A binder for this site on mitochondrial glutaredoxin-2 faces a mixed chemical problem. Exposed tyrosine and proline rings lie among charged side chains, on a surface built from both helices and loops. Covering rings can be rewarding, but any polar group that loses its water in the process needs a new partner.

The target sequence is: MPDVVNQPIWPSIVLRSKGPYKMGNAGPSGPADMESAEAKYIQQTVKDNCVVIFSKSYCPYCDEADKIFKRLQVQTTKIELDDRKDGEKLQNILGHMTDAYTVPRVFVNGKCIGGASETKQLHKKGQLEELIKQCGMCS

The starting design, a 91-residue helical minibinder, is: DDIDRLGREYGLSEDAVLNLRLFRMVRRRIDRIVRNRGSVNRLRHLQRDFYRELLAHADAYARLSPRARRLYERWLRRVERRFARALRRYQ

Co-folded model of the target and the binder:
Amino acid sequence: MPDVVNQPIWPSIVLRSKGPYKMGNAGPSGPADMESAEAKYIQQTVKDNCVVIFSKSYCPYCDEADKIFKRLQVQTTKIELDDRKDGEKLQNILGHMTDAYTVPRVFVNGKCIGGASETKQLHKKGQLEELIKQCGMCS
Amino acid sequence: DDIDRLGREYGLSEDAVLNLRLFRMVRRRIDRIVRNRGSVNRLRHLQRDFYRELLAHADAYARLSPRARRLYERWLRRVERRFARALRRYQ
């Protein structure tokens, strides 16, 4: 009798993690959340700072993104979500803004460029420096 | 360090190495929350974030050799057992 063979654990974990609803699980996240103090804080922070990294202190992918900007000698504004009482609400708003709930969420010149992988790819292509140079330009 | 050595031994990509670092850092964070008498809500939030990160980096798992996949599964089970043990303290 053939045994049920090793099914990968990751696909079943992935399905459980997403749940039966869109990202953020039926949150009441409509336009009203974008008027919250937390939404305005995010919007102001990414407007006022060339590079913003929304981060969690235990996440190694956040460290990888930060290293890239350090190599470019670019100052970053890093917001550690797991050190804040409003961190979960900020994370949920970022999820709606960027269509991803993971960290890091990296913003350059007011625009989300994605997470660590996307930051690395832009850096490898030389495109990250070009985006940084645009900071302070009228957009 | 020992994760970089495992990465070389098992031929892991950079992302696969970072996933092993995530497993270790989450275990340490669980222990810190328990040690500091943190709330059950903090543990459950950490658990949800952990699975979100696994989802986001599933491609690194899908590309593992069978041998490297068994290593990953052992490390993942350690994290899951650590969550289960920690959450039982709040029953």
């Amino acid at each position: 009798m053939p045994d049920v063979v090793n099914q990968p654990i990751w696909p079943s974990i992935v399905l459980r993690s997403k749940g039966p609803y869109k990202m953020g699980n039926a949150g009441p996240s409509g336009p009203a959340d974008m008027e919250s103090a937390e939404a305005k804080y995010i919007q102001q922070t990414v407007k006022d700072n060339c590079v913003v990294i929304f981060s969690k202190s235990y996440c190694p992918y956040c460290d990888e993104a930060d290293k890239i900007f350090k190599r470019l000698q670019v100052q970053t504004t890093k917001i550690e979500l797991d050190d804040r009482k409003d961190g979960e609400k900020l994370q949920n708003i970022l999820g709606h803004m960027t269509d991803a709930y993971t960290v890091p969420r990296v913003f350059v010149n007011g625009k989300c460029i994605g997470g660590a992988s996307e930051t690395k790819q832009l850096h490898k292509k030389g495109q990250l420096e070009e985006l940084i140079k645009q900071c302070g330009m009228c957009s | 360090d020992d994760i970089d050595r495992l990465g070389r031994e098992y031929g892991l990509s950079e992302d696969a190495v970072l996933n092993l670092r995530l497993f270790r850092m989450v275990r340490r964070r669980i222990d810190r929350i328990v040690r500091n008498r943190g709330s059950v809500n903090r543990l459950r939030h950490l658990q949800r974030d952990f699975y979100r990160e696994l989802l986001a980096h599933a491609d690194a798992y899908a590309r593992l050799s069978p041998r490297a996949r068994r290593l990953y599964e052992r490390w993942l089970r350690r994290v899951e057992r650590r969550f289960a043990r920690a959450l039982r303290r709040y029953q």

Nothing here has been assayed: the structures and all effects on binding are a model's predictions.

The binder meets the target with helices 2, 3 and 4. Every substitution is in the binder, and each mutant is built on and compared with the running best, initially the starting design.

The first mutant, p.Leu55Phe, leaves predicted binding about the same. On helix 3, the leucine rests against target Val14, while the larger ring also reaches target Leu15 and Tyr21. The binder shifts and picks up target Pro11 too, yet the added contact brings no clear benefit, and the starting design stays.

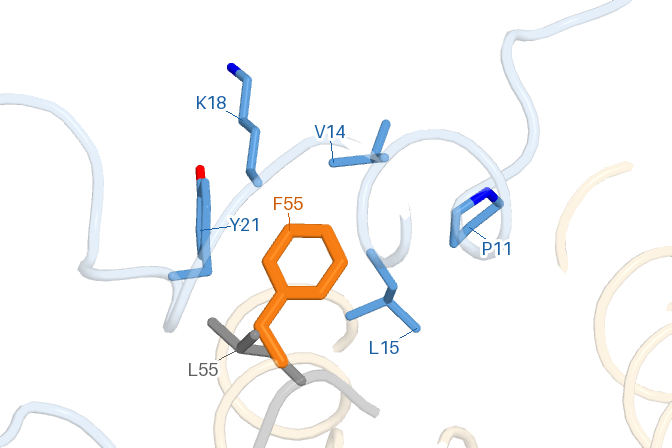
Close-up of p.Leu55Phe, with the old side chain in gray, the new one in orange and target residues, including Val14, Leu15 and Tyr21, in blue. Each close-up shows one of several predicted models, with close polar atoms joined by dashes; only those that persist from model to model count as bonds in the text.

Combining p.Leu18Glu with p.Arg29Gly is strongly disfavored by the calculation. On helix 2, the binder's Leu18 lies against target Tyr61 and Glu64, while its Arg29 touches target Tyr58, hydrogen-bonds to target Ser57 and pairs with target Asp82. The mutant cannot be placed reliably. Repulsion between acids or a helix loosened by glycine could be responsible.

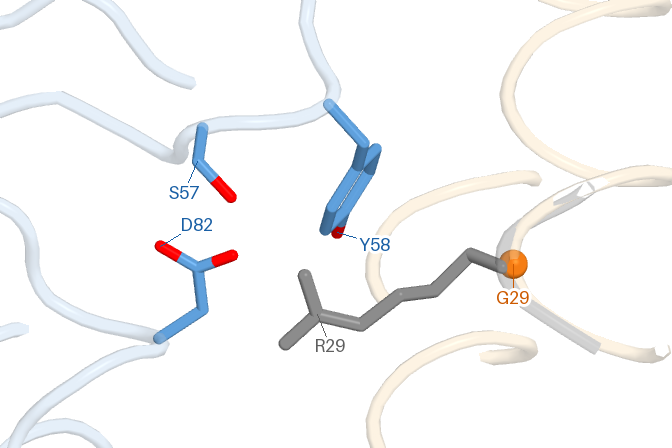
The p.Arg29Gly site with target Ser57, Tyr58 and Asp82, the mutant overlaid on the earlier pose.

With p.Tyr72Asp, predicted binding is weaker. This helix 4 position trades packing against target Trp10 for a salt bridge to target Arg16, and in the shifted pose binder Asp15 loses its backbone hydrogen bond to target Tyr61. The new charge pair apparently does not repay those losses.

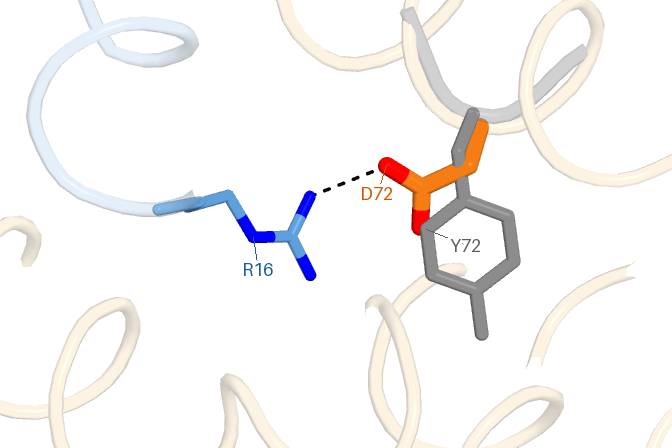
The p.Tyr72Asp site with target Arg16, the old binder overlaid on the new pose.

The pair p.Leu22Thr and p.Asp49Val is predicted to be very damaging. In the running best, Leu22 on helix 2 covers target Pro60, and Asp49 on helix 3 forms a salt bridge with target Lys56 and hydrogen bonds with target Tyr58 and Gln91. No dependable pose emerges for the mutant. It makes a greasy contact more polar and a polar contact greasy, and either could hurt.

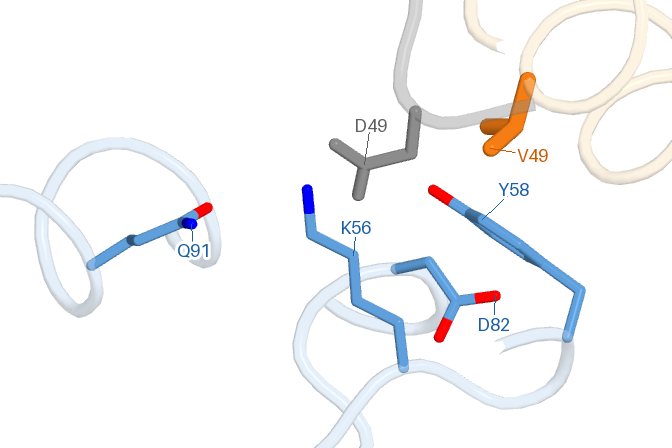
The p.Asp49Val substitution among target Lys56, Tyr58, Asp82 and Gln91.

Predicted binding is much weaker with p.Leu18Phe. Leucine fits against target Tyr61 and Glu64, whereas phenylalanine leaves the complex without a trustworthy arrangement. Both are hydrophobic, so the likely difficulty is shape: a broad, rigid ring may not fit this space.

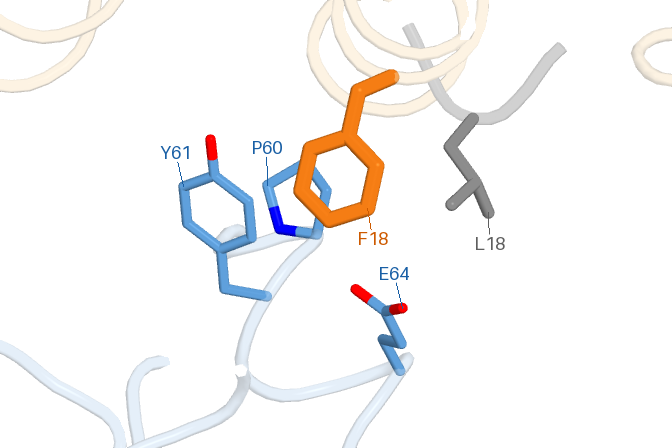
The p.Leu18Phe substitution beside target Pro60, Tyr61 and Glu64.

The calculation strongly disfavors p.Asp49Leu together with p.Leu55Met. The original residues meet target Lys56, Tyr58 and Gln91, and target Val14, respectively; the new contacts are too uncertain to read. Both mutants that make binder position 49 hydrophobic fare badly, which casts suspicion on losing the acid, although neither isolates it.

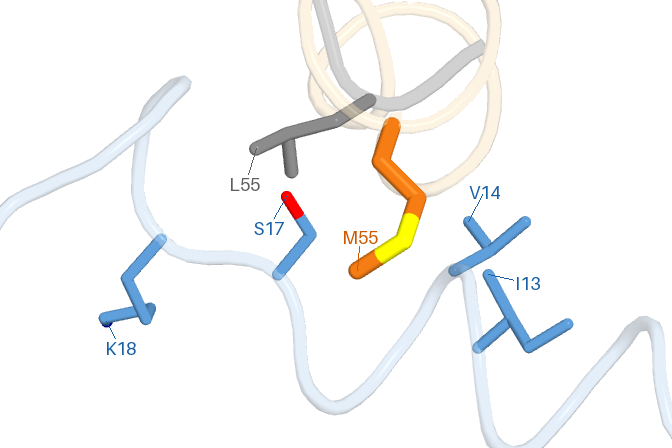
The p.Leu55Met site near target Ile13, Val14, Ser17 and Lys18.

The pair p.Met25Ala and p.Ala56Glu is predicted to be advantageous. On helix 2, alanine still contacts target Tyr58, as methionine does. On helix 3, glutamate lies against target Thr102, which alanine hardly reaches. Binder Asn19 also gains a backbone hydrogen bond to target Tyr61, while binder Asp49 loses its bond to target Tyr58. Less bulk in one place and more reach in another may improve the fit, but the credit cannot be divided. Both substitutions enter the running best.

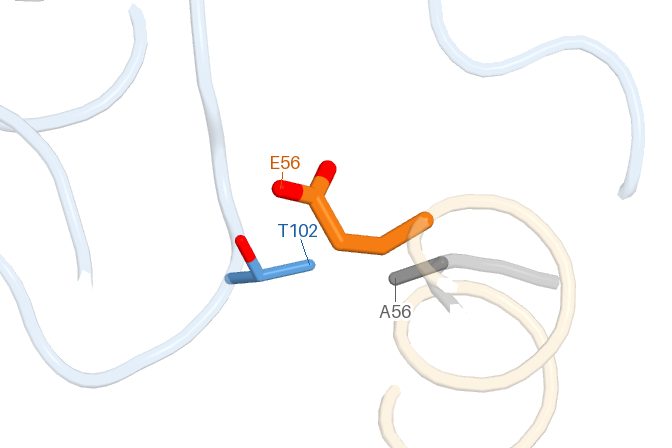
The p.Ala56Glu substitution next to target Thr102.

With p.Leu22Ile, predicted binding becomes far weaker. Leucine's contact with target Pro60 gives way to an unresolved pose. Isoleucine has the same atoms but branches closer to the backbone, as does the threonine tried earlier, suggesting that this geometry suits the position poorly.

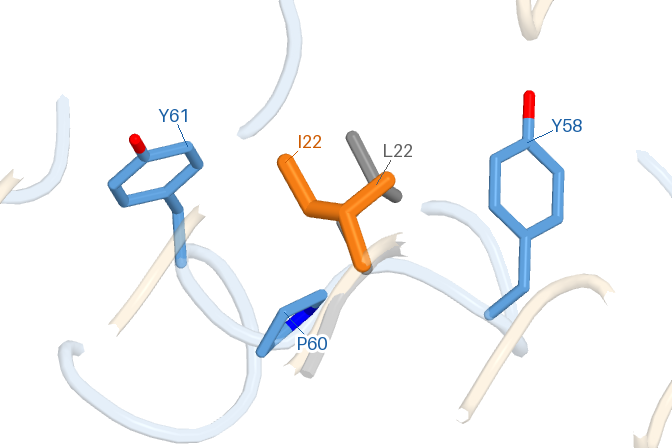
The p.Leu22Ile substitution with target Tyr58, Pro60 and Tyr61.

At the same position, p.Leu22Phe is favored by the calculation. The ring keeps leucine's contact with target Pro60 and extends to target Tyr61, plausibly because a flat aromatic face packs well against both proline and tyrosine. As the binder shifts, its Glu53 also meets target Tyr61, its Asn19 loses the recently gained backbone bond, and its Val26 leaves target Tyr58. This mutant becomes the running best.

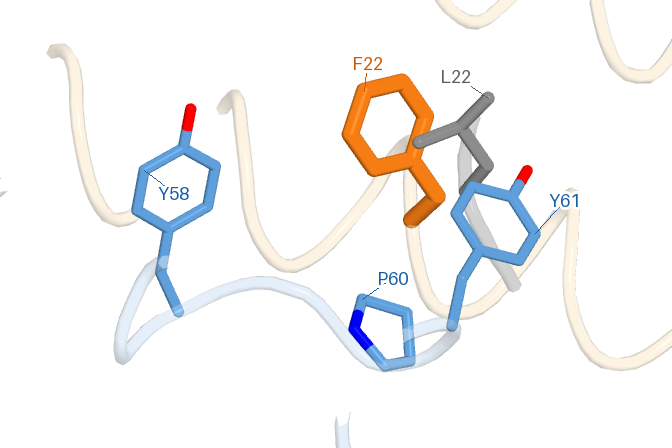
The p.Leu22Phe substitution with target Tyr58, Pro60 and Tyr61.

Together, p.His45Thr and p.Leu55Val are predicted to be tolerated, without a clear gain. On helix 3, histidine hydrogen-bonds to target Lys56 and Gln91; threonine instead bonds to target Glu88, against which both pack. Binder position 55, by now peripheral, goes from grazing target Pro20 to grazing target Trp10. One polar arrangement may stand in for another, and neither substitution is kept.

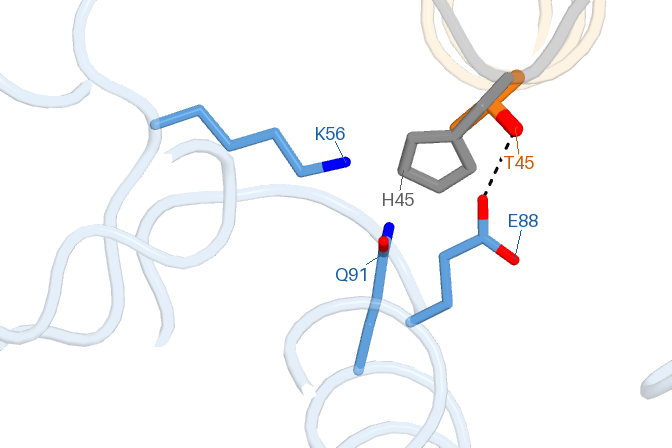
The p.His45Thr site with target Lys56, Glu88 and Gln91.

The calculation is similarly indifferent to p.Arg48Leu. Arginine on helix 3 only brushes target Glu88, while leucine settles against target Pro20 in a shifted pose. The exchange seems roughly even, and the running best stands.

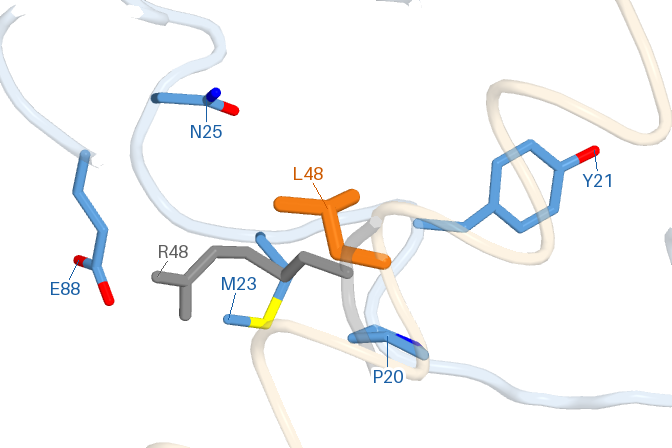
The p.Arg48Leu site with target Pro20, Tyr21 and Glu88.

A mutant carrying p.Leu18Asp and p.Glu80Leu has much weaker predicted binding. Binder Glu80, on helix 4, has no stable partner to lose, whereas aspartate replaces the leucine lying against target Tyr61 and Glu64. No convincing pose results. A short acid near another acid is the likelier culprit, given the earlier results at binder position 18.

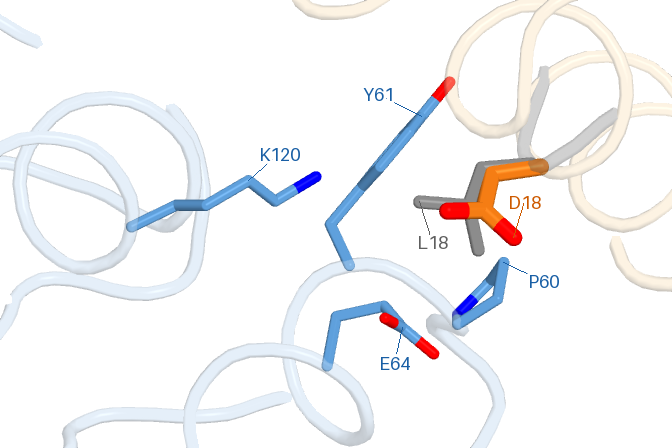
The p.Leu18Asp site with target Pro60, Tyr61, Glu64 and Lys120, the mutant overlaid on the earlier pose.

Pairing p.Glu14Tyr with p.Glu56Arg is predicted to be severely damaging. On helix 2, position 14 goes from skimming target Lys120 to packing and hydrogen bonding with target Glu64. Arginine keeps the contact with target Thr102 and removes a like-charge encounter with target Glu118. Binder Arg48 and Asp49 gain polar contacts as well, so these changes explain the outcome poorly. One clue is that the shifted binder loses the hydrogen bond from its Glu53 to the backbone of target Val103.

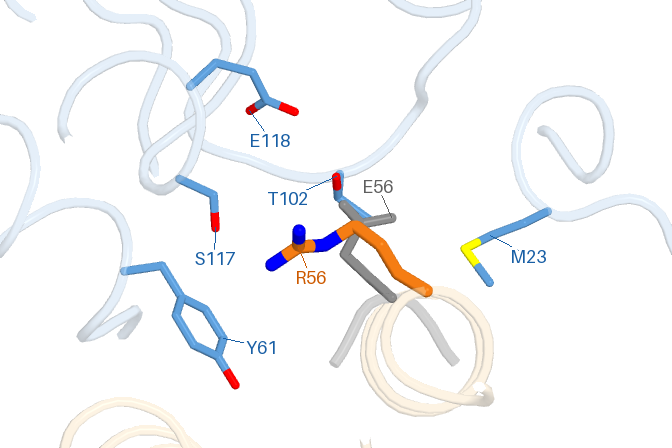
The p.Glu56Arg site with target Tyr61, Thr102, Ser117 and Glu118.

Predicted binding hardly changes with p.Glu80Ile, which is not retained. Glutamate has no lasting contact, and isoleucine only just reaches target Ile13. This tolerance for a hydrophobic residue supports blaming p.Leu18Asp in the earlier pair.

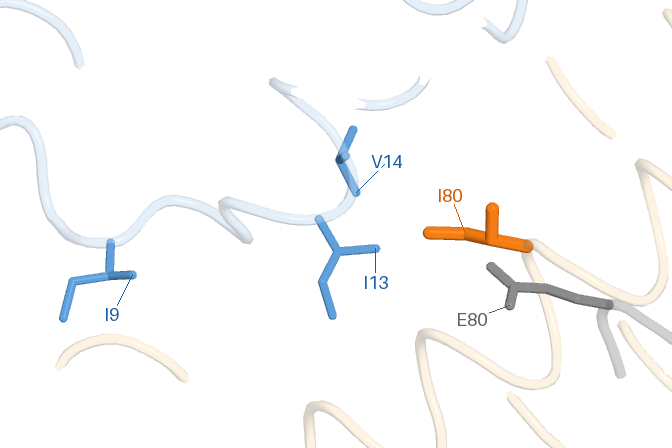
The p.Glu80Ile substitution near target Ile9, Ile13 and Val14.

The combination of p.His57Asp and p.Leu64Phe is heavily disfavored by the calculation. Binder His57, on helix 3, leans on target Tyr61, while binder Leu64 sits in a loop with no persistent target contact. The mutant's placement is uncertain. Replacing a ring with a small charge beside the tyrosine is a plausible cause, though the loop change could also matter.

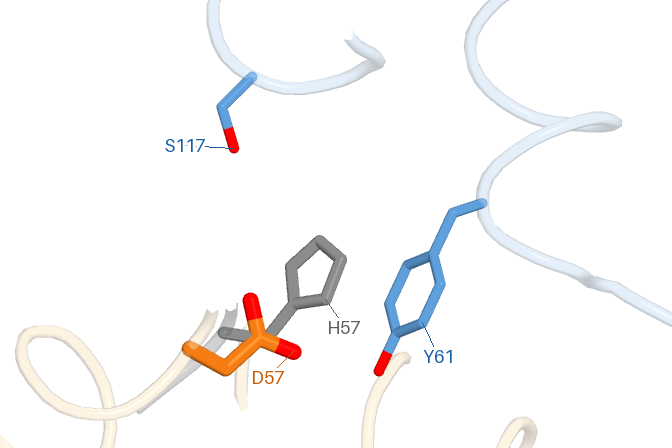
The p.His57Asp site with target Tyr61 and Ser117, the mutant overlaid on the earlier pose.

The substitution p.Leu55Ser is predicted to be neutral and is left behind. A glancing contact with target Pro20 becomes an equally faint one with target Tyr21. Since a small polar residue serves about as well as leucine, this side chain probably contributes little.

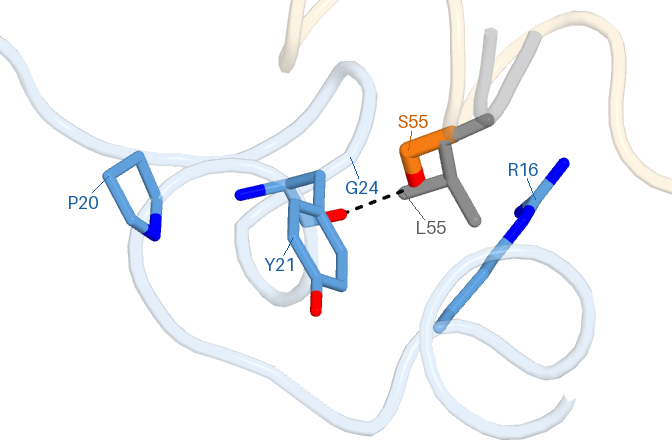
The p.Leu55Ser site with target Arg16, Pro20, Tyr21 and Gly24.

With p.Arg29Gln and p.His45Asn, predicted binding stays about level, and the running best is unchanged. Glutamine keeps the packing against target Tyr58 but gives up the salt bridge to target Asp82. Asparagine stays against target Glu88 without histidine's bonds to target Lys56 and Gln91. Those links may be dispensable, or a new salt bridge from binder Arg48 to target Glu88 may compensate.

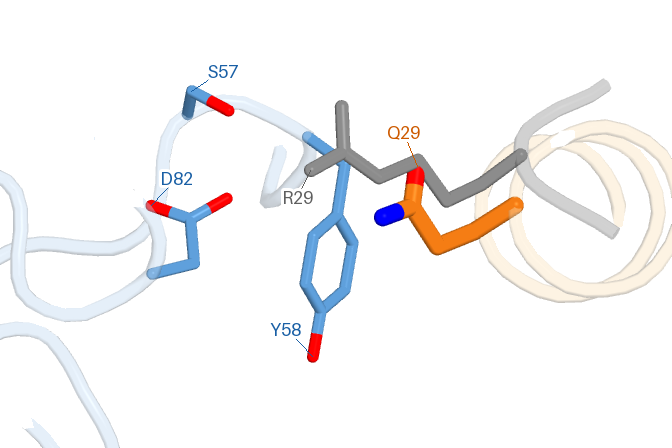
The p.Arg29Gln substitution beside target Ser57, Tyr58 and Asp82.

The calculation disfavors p.Glu53His combined with p.Leu76Ala. Histidine still touches target Tyr61, but loses glutamate's packing against target Thr102 and its hydrogen bond to the backbone of target Val103. On helix 4, alanine sits more firmly against target Ile13 than leucine does, and binder Arg48 and Asp49 gain contacts in the shifted pose. Again, a setback accompanies loss of the backbone bond despite gains elsewhere, hinting that this bond matters.

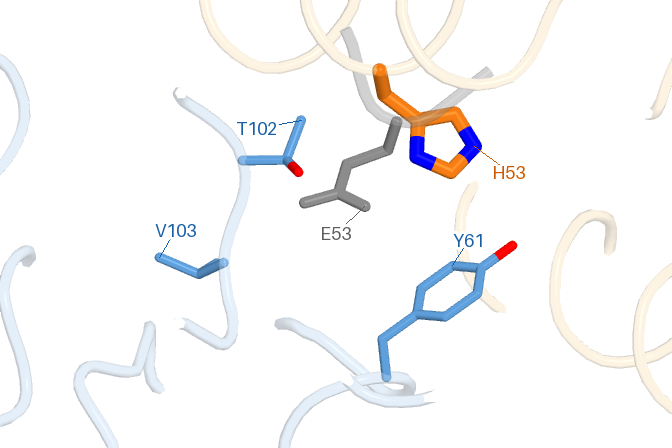
The p.Glu53His site with target Tyr61, Thr102 and Val103.

The pair p.Asp15Ser and p.Asn19Ser is predicted to be tolerated, with no clear change. On helix 2, the serines give up a salt bridge to target Lys120 and a hydrogen bond to target Tyr61, respectively, while binder Ala58 moves against target Trp10. Competition from water may make those polar links worth little, or the new packing may offset them. Neither substitution is carried forward.

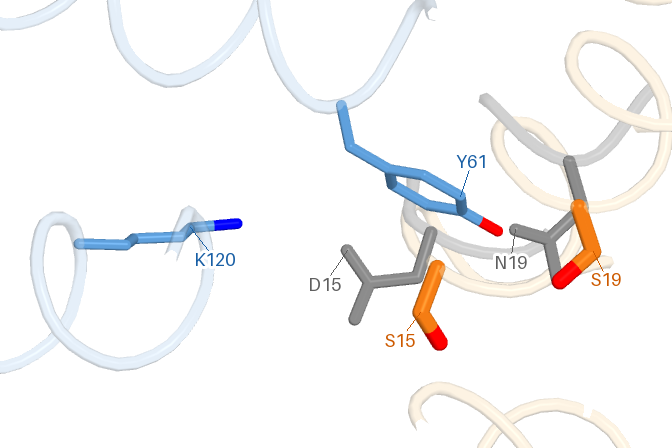
The p.Asp15Ser and p.Asn19Ser sites with target Tyr61 and Lys120.

The best design overall carries p.Leu22Phe, p.Met25Ala and p.Ala56Glu. Its predicted binding is much stronger than the starting design's, and its interface is modelled with confidence.

Its sequence is: DDIDRLGREYGLSEDAVLNLRFFRAVRRRIDRIVRNRGSVNRLRHLQRDFYRELLEHADAYARLSPRARRLYERWLRRVERRFARALRRYQ

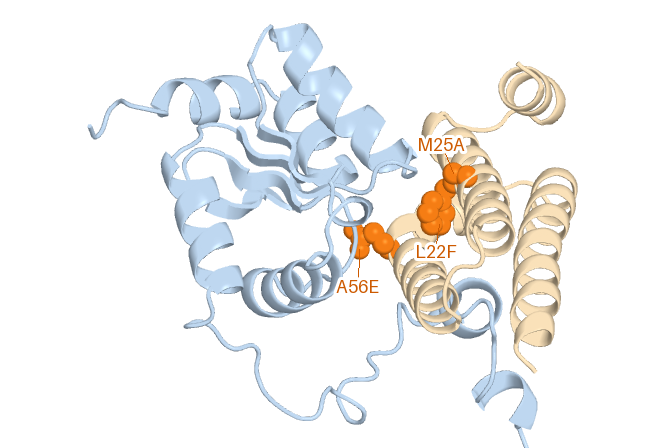
The whole final complex, with the target in pale blue, the binder in pale orange and side chains that differ from the start as orange spheres.

Above all, the predictions favor well-shaped hydrophobic cover for target Pro60 and Tyr61: leucine at binder position 18 and phenylalanine at 22, probably supported by the histidine ring at 57. They also favor a small alanine at binder position 25 together with glutamate at 56. Around that core, they appear to want binder Asp49 facing target Lys56 and Gln91, and binder Glu53 reaching the backbone of target Val103, although this evidence comes from paired substitutions.

Binder positions 48, 55 and 80 look permissive, and 15, 19, 29 and 45 accept the smaller polar side chains tried. The changes to avoid, by these predictions, are a bulky ring or an acid at binder position 18, branching near the backbone at 22, aspartate in place of the ring at 72, and probably a hydrophobic residue at 49 or anything that pulls binder Glu53 away from the target backbone.